A tryptophan on a helix, next to a group of valines and phenylalanines, marked the site studied on the fetuin-A-type cystatin domain of antihemorrhagic factor HSF from Protobothrops flavoviridis. The binder was a nanobody of 115 residues, numbered sequentially along its chain and not by an antibody scheme. All structures and outcomes were computed, and none was measured.

The target sequence was: VRGDLECDDKEAKNWADDAVRYINEHKLHGHKQALNVIKNICVVPWNGDLVAVFLELNLLETECHVLDPTPVEKCTVRQQHNHAVEMDCDAKIMFNVETFKRDVFVKCH

The starting nanobody was: QLQLVESGGGLVQAGGSMRLSCAASRNLDHYVTGWHRQAPGKQRELVAKIFAFITRYADSVKGRFTISRDNTKNTVYLQMNSLKVEDTAVYYCAAQNVFTGELYWGQGTQVTVSS

The predicted pose of the binder on its target:
Amino acid sequence: VRGDLECDDKEAKNWADDAVRYINEHKLHGHKQALNVIKNICVVPWNGDLVAVFLELNLLETECHVLDPTPVEKCTVRQQHNHAVEMDCDAKIMFNVETFKRDVFVKCH
Amino acid sequence: QLQLVESGGGLVQAGGSMRLSCAASRNLDHYVTGWHRQAPGKQRELVAKIFAFITRYADSVKGRFTISRDNTKNTVYLQMNSLKVEDTAVYYCAAQNVFTGELYWGQGTQVTVSS
Repeated sequence: VRGDLECDDKEAKNWADDAVRYINEHKLHGHKQALNVIKNICVVPWNGDLVAVFLELNLLETECHVLDPTPVEKCTVRQQHNHAVEMDCDAKIMFNVETFKRDVFVKCH
Repeated sequence: QLQLVESGGGLVQAGGSMRLSCAASRNLDHYVTGWHRQAPGKQRELVAKIFAFITRYADSVKGRFTISRDNTKNTVYLQMNSLKVEDTAVYYCAAQNVFTGELYWGQGTQVTVSS
């Protein structure tokens, strides 16, 4: 790894949306997750043609099932006992500047 | 819509230097940007590209050309040193949105290297 960390809010929402899309597309059951808070983001030159994007995200469960074609942005936030259902996730997006391929790694708590 | 406008081309003697500029109509933060060139009768080829401080160069220009980007001015530069007759081409600025994949091109600027 070389180069300085770039932590920039201008890029944060687009990268977070990529991570959330990945999460929702790879869930086999349950409800789609919507982005609530981007707790942290850093964009780091990796090696070769790779850039690593590190994200700490807070997500809200929506009323839309993962098989529902409705875009998550239009889904109502689910309420249980008068509280939104929250989930925290750490995500890493490995982006290739030559191929634009993305490999996304997510761990949620 | 992203618009790209190149400038700085022209005639230069072999061994000389020239700097190309590409002004973008909006912020370039989530674009891979770069330069391509097309010589008469040849296909357009990548010259250099830049994203998040990662740069990539065609083998034929390594050590002679330098790409840089000033995000505050929405501008991409190509510094060309030790120019050769075979560098003669129309040079195009390109920007590709990293999220949508949309690719935008400038109109091109002619670079002619005379011996």

All three binding loops met the target. CDR1 lay by its Glu11 and Phe100, CDR2 spanned a surface from Trp15 to the acidic Asp49 and Glu98, and CDR3 reached both the helix and the strand bearing Arg102. Each design was made from, and compared with, the best one so far, called the parent.

The first design put glutamine in place of Phe99, a CDR3 residue that rested against Asn14, Trp15 and Asp18 of the target helix. It was predicted to lose affinity and was set aside. No reliable pose emerged, but a flexible polar amide was probably a poor substitute for a ring lying against tryptophan.

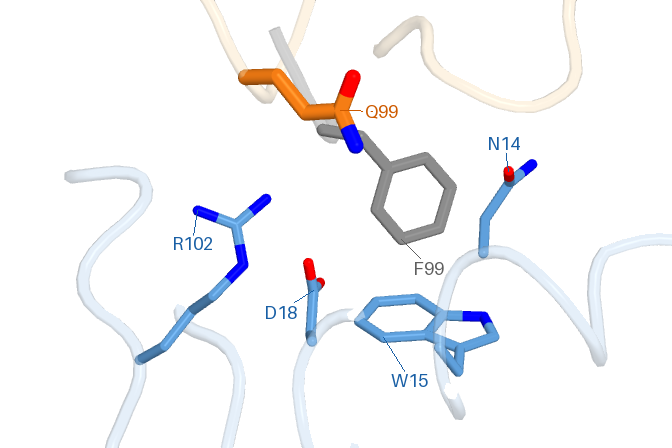
Glutamine (orange) in place of Phe99 (gray), with target Asn14, Trp15, Asp18 and Arg102 (blue). Only one of the repeated predictions is pictured each time, with dashes for its possible hydrogen bonds; a bond that most other predictions lack is treated as absent in the text.

The second design combined glutamine in place of Val32, isoleucine in place of Phe51 and valine in place of Ile54. The original residues touched, respectively, the target's Phe100; its Trp15, Val51, Phe95 and Val97; and its Pro45 and Val51. The modelled hold was far looser. The binder could not be placed with confidence, and no single edit could be blamed.

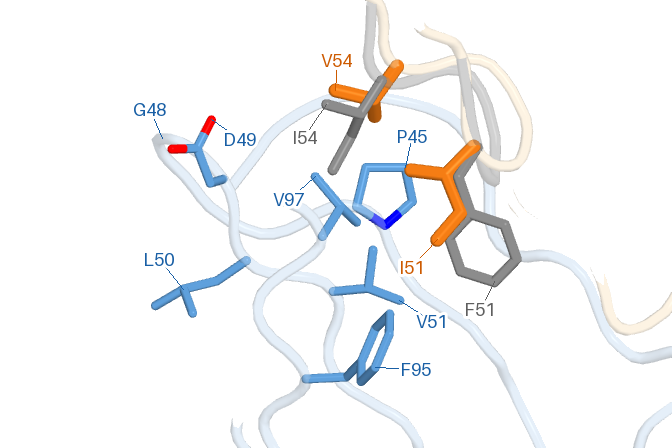
Valine at 54 and isoleucine at 51, laid onto the parent's pose near target Pro45, Val51, Phe95 and Val97.

Glutamate in place of Gln96, which leaned on the target's Phe100, appeared detrimental to predicted binding. The pose was uncertain. Since the two side chains are nearly the same shape, a negative charge beside the aromatic ring was a plausible cause.

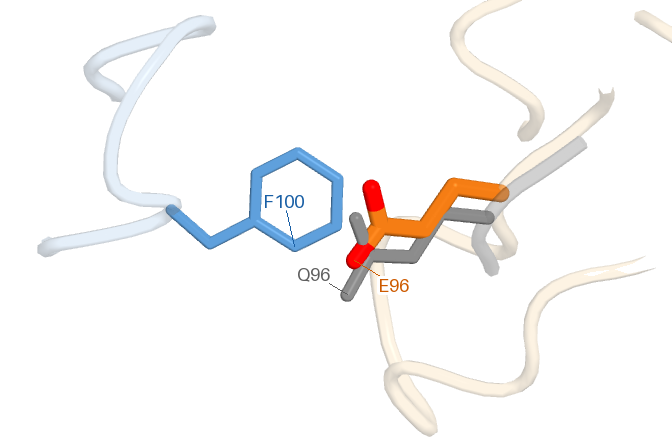
Glutamate in place of Gln96, beside target Phe100.

Valine in place of Ile54, the neighbour of target Pro45 and Val51, was then tried alone. After this edit the binder was expected to bind more tightly, and the design became the parent. Valine kept both contacts and added the target's Asp49 and Val97, suggesting that a side chain one carbon smaller let CDR2 settle closer.

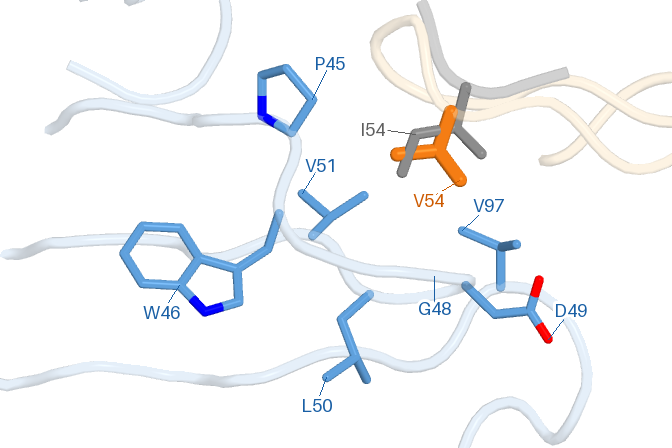
Valine in place of Ile54, among target Pro45, Asp49, Val51 and Val97.

Asparagine went in place of His30, a CDR1 residue that lay against target Glu11 and hydrogen-bonded to it. The prediction showed essentially no change from the parent, which was retained. Asparagine only grazed the target's Glu11 and Asn14, so the histidine's bond probably contributed little.

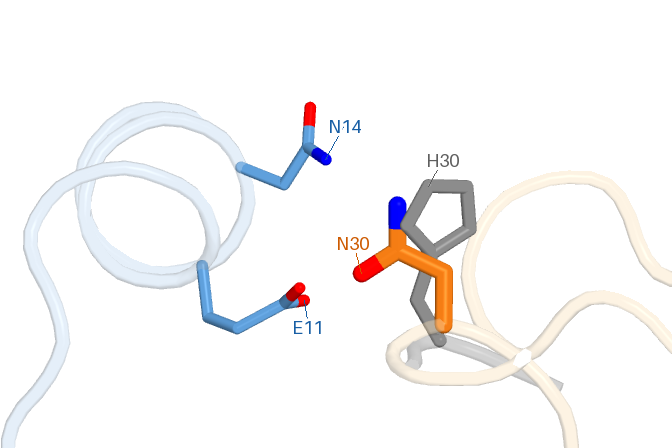
Asparagine in place of His30, near target Glu11 and Asn14.

Isoleucine in place of Val32 enlarged a residue that now touched the target's Phe95 and Phe100. The variant was predicted to lose a great deal of affinity, and it had no dependable pose. So large a penalty for one added carbon implied that there was little spare room at this position.

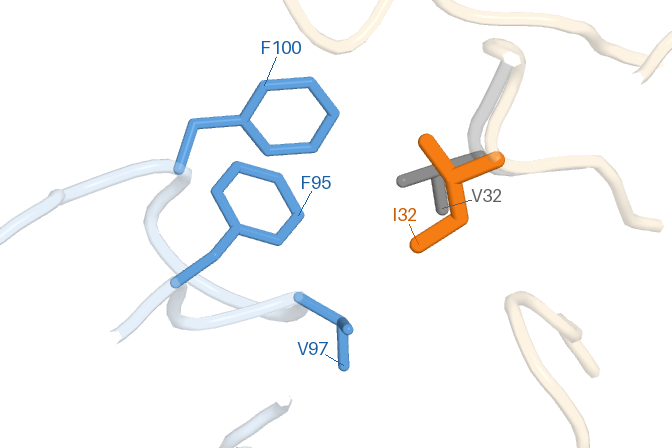
Isoleucine in place of Val32, with target Phe95, Val97 and Phe100.

The next design had alanine in place of Val32, tyrosine in place of Val54 and histidine in place of Phe99. These positions had met the target's Phe95 and Phe100, the patch around its Pro45, and its helix, in that order. The computed hold was much looser, with no trustworthy pose. Lost packing at 32 or 99 and crowding at 54 were all possible causes.

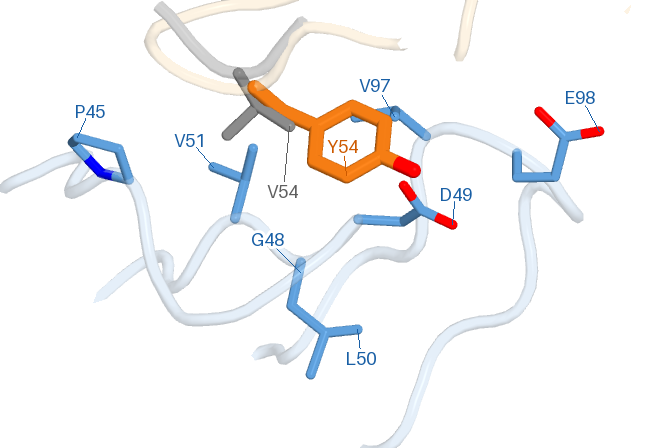
Tyrosine in place of Val54, laid onto the parent's pose near target Pro45, Asp49, Val51 and Val97.

Tryptophan in place of Phe99 offered a larger ring to the target's Asn14, Trp15 and Asp18. It appeared harmful to binding in the model. The indole kept those partners and reached target Arg102, and the binder's Phe53 gained target Asp4, but the binder's Val98 lost its contact with Trp15. The extra bulk may have disturbed packing that mattered more than the additions.

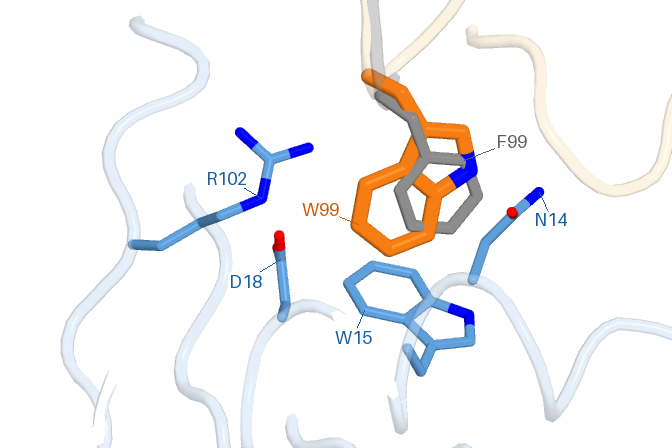
Tryptophan in place of Phe99, with target Asn14, Trp15, Asp18 and Arg102.

Isoleucine was put in place of Arg56, which formed salt bridges with the target's Asp49 and Glu98. Afterwards the binder was predicted to bind more tightly, and the edit was carried forward. Isoleucine lay against target Asp49, Val97 and Glu98; the binder's Val32 also gained Val97, while its Lys49 lost a salt bridge to Glu98. Exposed ion pairs compete with water, and nonpolar packing around Val97 was perhaps worth more here.

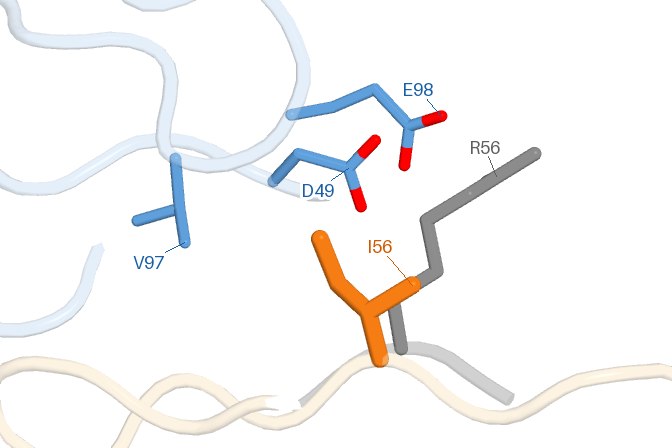
Isoleucine in place of Arg56, with target Asp49, Val97 and Glu98.

Glycine in place of Phe53 removed a CDR2 ring that only brushed target Pro45. This was a computed improvement on the parent and replaced it. Glycine touched Pro45 just as faintly, so the contacts did not explain the gain, although greater backbone freedom may have eased the turn of the loop.

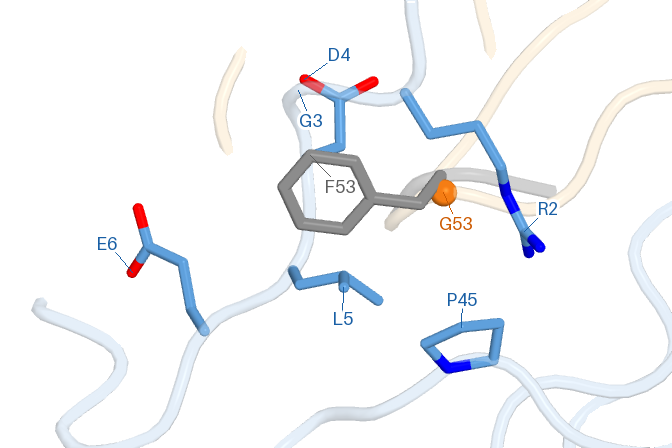
Glycine in place of Phe53, near target Asp4, Glu6 and Pro45.

Histidine was tried in place of Ile56, which sat against the target's Asp49, Val97 and Glu98. The variant was predicted to keep about the parent's affinity, and isoleucine stayed. Histidine hydrogen-bonded to Asp49, and the binder's Lys49 to the backbone of Glu98, but binder positions 56 and 32 both lost Val97. The polar gains seemed to balance the lost packing.

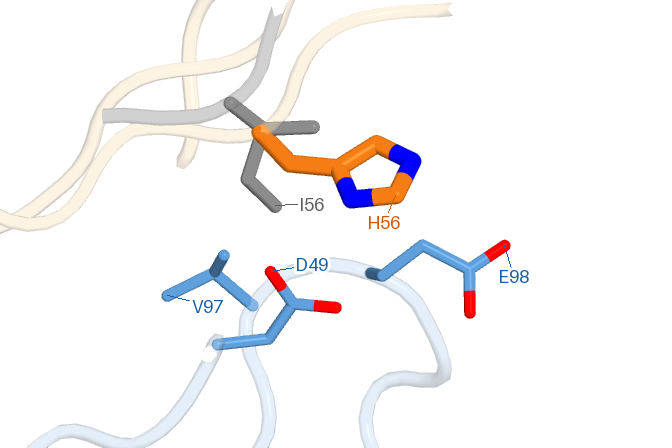
Histidine in place of Ile56, with target Asp49, Val97 and Glu98.

Another design brought together phenylalanine in place of Val32, leucine in place of Ala52 and serine in place of Gln96. On the target, the valine had touched Val97 and Phe100, the alanine Val51, and the glutamine Phe100. The predicted grip was far weaker, and the pose was unresolved. Crowding at 32 would agree with the isoleucine result there, but the edits were not separated.

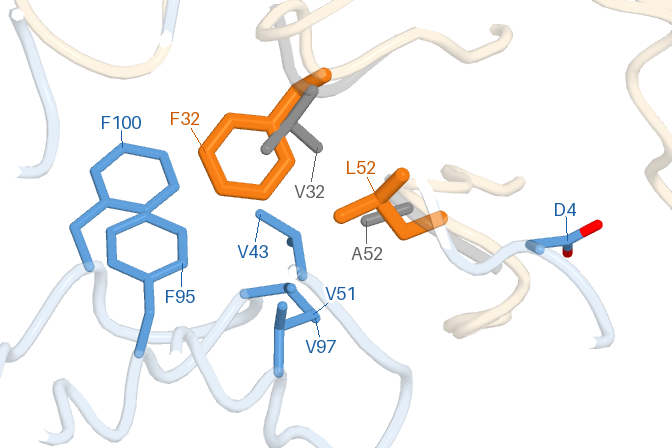
Leucine at 52 and phenylalanine at 32, with target Val43, Val51, Val97 and Phe100.

Leucine in place of Phe99, whose partners in this parent were target Asn14 and Trp15, appeared unfavourable for modelled binding. Leucine touched Asn14 and Asp18 on the helix but no longer Trp15. Hydrophobicity alone was apparently insufficient without the reach and flat face of the phenyl ring.

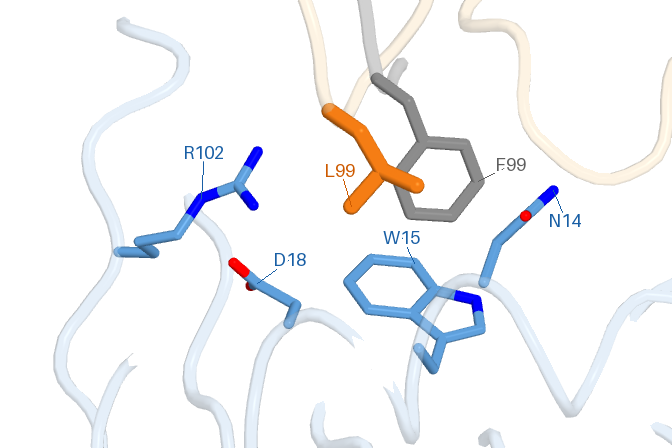
Leucine in place of Phe99, with target Asn14, Trp15 and Asp18.

Aspartate in place of Val32, valine in place of Phe51 and tryptophan in place of Phe99 came next. Between them, the old residues covered the target's Asn14, Trp15, Val51, Phe95, Val97 and Phe100. After these edits the binder was expected to bind far more loosely, and no credible pose was found. Tryptophan had already been costly alone, and a charge or a cavity in the nonpolar centre could have added to the loss.

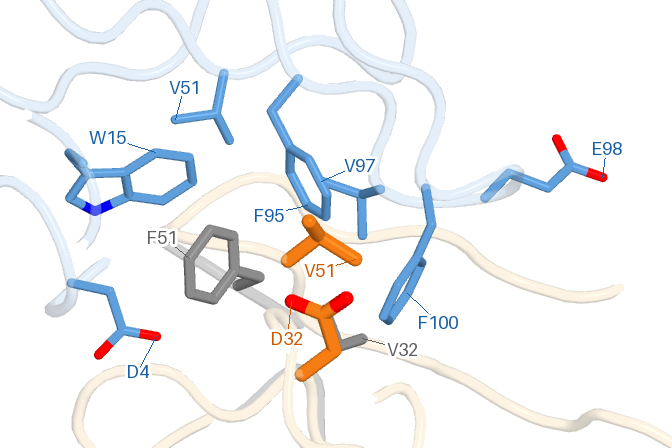
Valine at 51 and aspartate at 32, laid onto the parent's pose near target Trp15, Phe95, Val97 and Phe100.

Asparagine in place of Phe99 again altered the contact with target Asn14 and Trp15. The prediction was a regression from the parent. Asparagine lay against Asn14 and hydrogen-bonded to it but left Trp15, and the new bond presumably did not repay the lost aromatic packing.

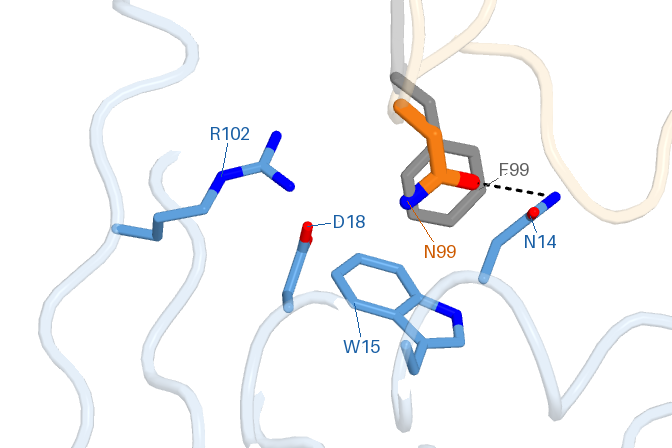
Asparagine in place of Phe99, with target Asn14, Trp15 and Asp18.

The following design had aspartate in place of Ile50, phenylalanine in place of Gly53 and isoleucine in place of Val98. Ile50 had no persistent target contact and Gly53 skimmed target Pro45, whereas Val98 touched the target's Trp15 and Phe95 and made a backbone hydrogen bond to its Arg102. The variant was predicted to lose affinity. All those contacts survived, and Ile98 added target Phe100, so they offered no explanation. Undoing the favourable glycine edit probably contributed, though either other edit could have too.

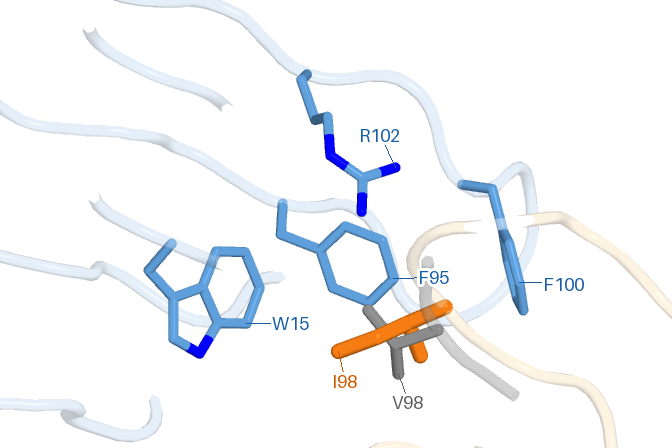
Isoleucine in place of Val98, with target Trp15, Phe95, Phe100 and Arg102.

Valine in place of Ala52, threonine in place of Val54 and glutamate in place of Phe99 changed two residues on the patch around target Val51 and one against target Asn14 and Trp15. The modelled hold was looser. Val52 added the target's Val43 and Val44, Thr54 bonded to the backbone of its Leu50, and the binder's His30 and Lys49 gained hydrogen bonds. However, Thr54 lost target Pro45 and Val51, while Glu99 lost Trp15 and sat near the like-charged Asp18. These costs seemed to outweigh the new contacts.

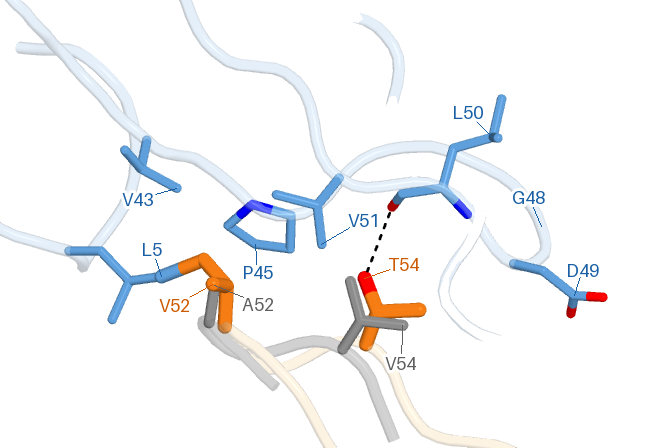
Threonine at 54 and valine at 52, with target Val43, Pro45, Leu50 and Val51.

Isoleucine in place of Asp29 was combined with aspartate in place of His30 and tyrosine in place of Phe51. On the target, Asp29 had scarcely reached Lys10, His30 had bonded to Glu11, and Phe51 had covered Trp15, Val51, Phe95 and Val97. The set appeared beneficial to predicted binding and became the parent. Tyr51 kept the ring's contacts and hydrogen-bonded to Trp15, Ile29 lay against Glu11, and Asp30 bonded to target Asn14 despite the nearby negative charge of Glu11. The binder's Phe99 also regained target Asp18. The gain could not be assigned to any one edit.

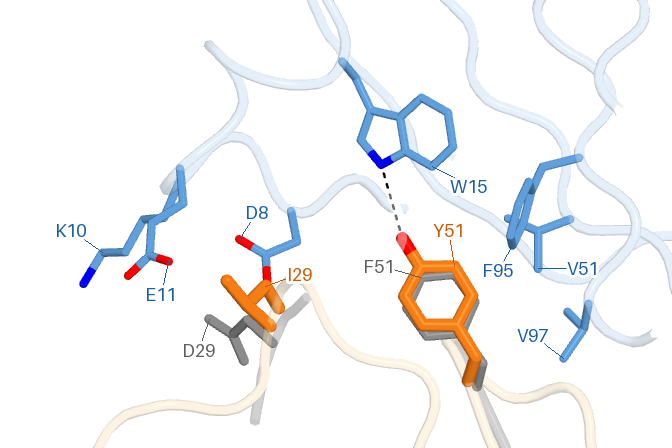
Tyrosine at 51 and isoleucine at 29, with target Lys10, Glu11, Trp15 and Phe95.

Threonine in place of Ile29, phenylalanine in place of Tyr51 and aspartate in place of Asn97 altered residues that, respectively, touched target Glu11, bonded to target Trp15 and grazed target Phe100. The computed result was about level with the parent, which was kept. Packing was preserved, but the bond to Trp15 was gone. The tyrosine hydroxyl was therefore probably dispensable, unless the other edits compensated for its loss.

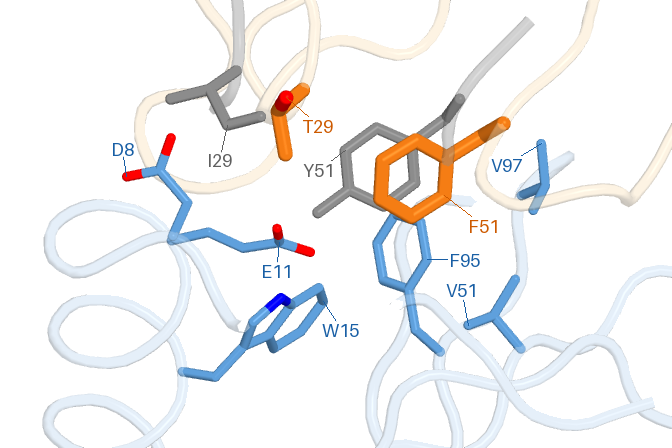
Phenylalanine at 51 and threonine at 29, with target Glu11, Trp15, Val51 and Phe95.

The best design overall thus carried Ile29, Asp30, Tyr51, Gly53, Val54 and Ile56. It was predicted to bind far better than the starting nanobody, and its interface was modelled with confidence.

Its sequence was: QLQLVESGGGLVQAGGSMRLSCAASRNLIDYVTGWHRQAPGKQRELVAKIYAGVTIYADSVKGRFTISRDNTKNTVYLQMNSLKVEDTAVYYCAAQNVFTGELYWGQGTQVTVSS

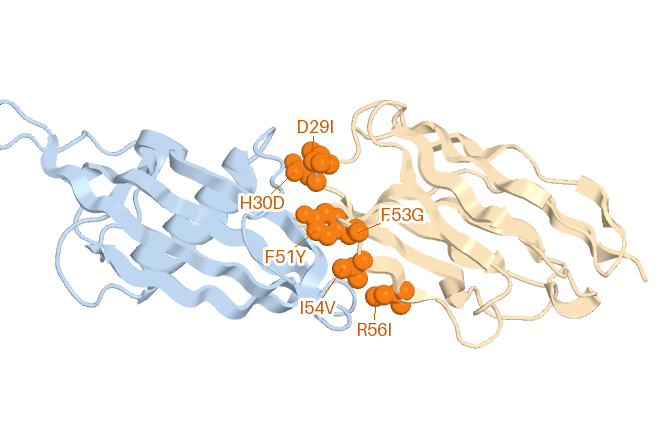
The final complex, with the target pale blue, the binder pale orange and side chains that differ from the start as orange spheres.

Taken together, the predictions favoured a closely fitted, largely nonpolar cover for the target's Trp15, Val51, Phe95, Val97 and Phe100. On the binder, this meant phenylalanine or tyrosine at 51 and phenylalanine at 99, both against Trp15, with Val98 packing alongside and bonding through the backbone to target Arg102. Valine was preferred to isoleucine at 54 and strongly so at 32, and glutamine to glutamate at 96. Glycine suited 53, and isoleucine or histidine served at 56, where arginine fared less well despite its salt bridges. Positions 29 and 30 seemed more tolerant.

The predictions argued against added bulk at 32, a negative charge beside target Phe100, and every replacement tried for the binder's Phe99, whether larger, aliphatic or polar. Extra hydrogen bonds brought no predicted advantage when they came at the expense of packing on the target's hydrophobic patch.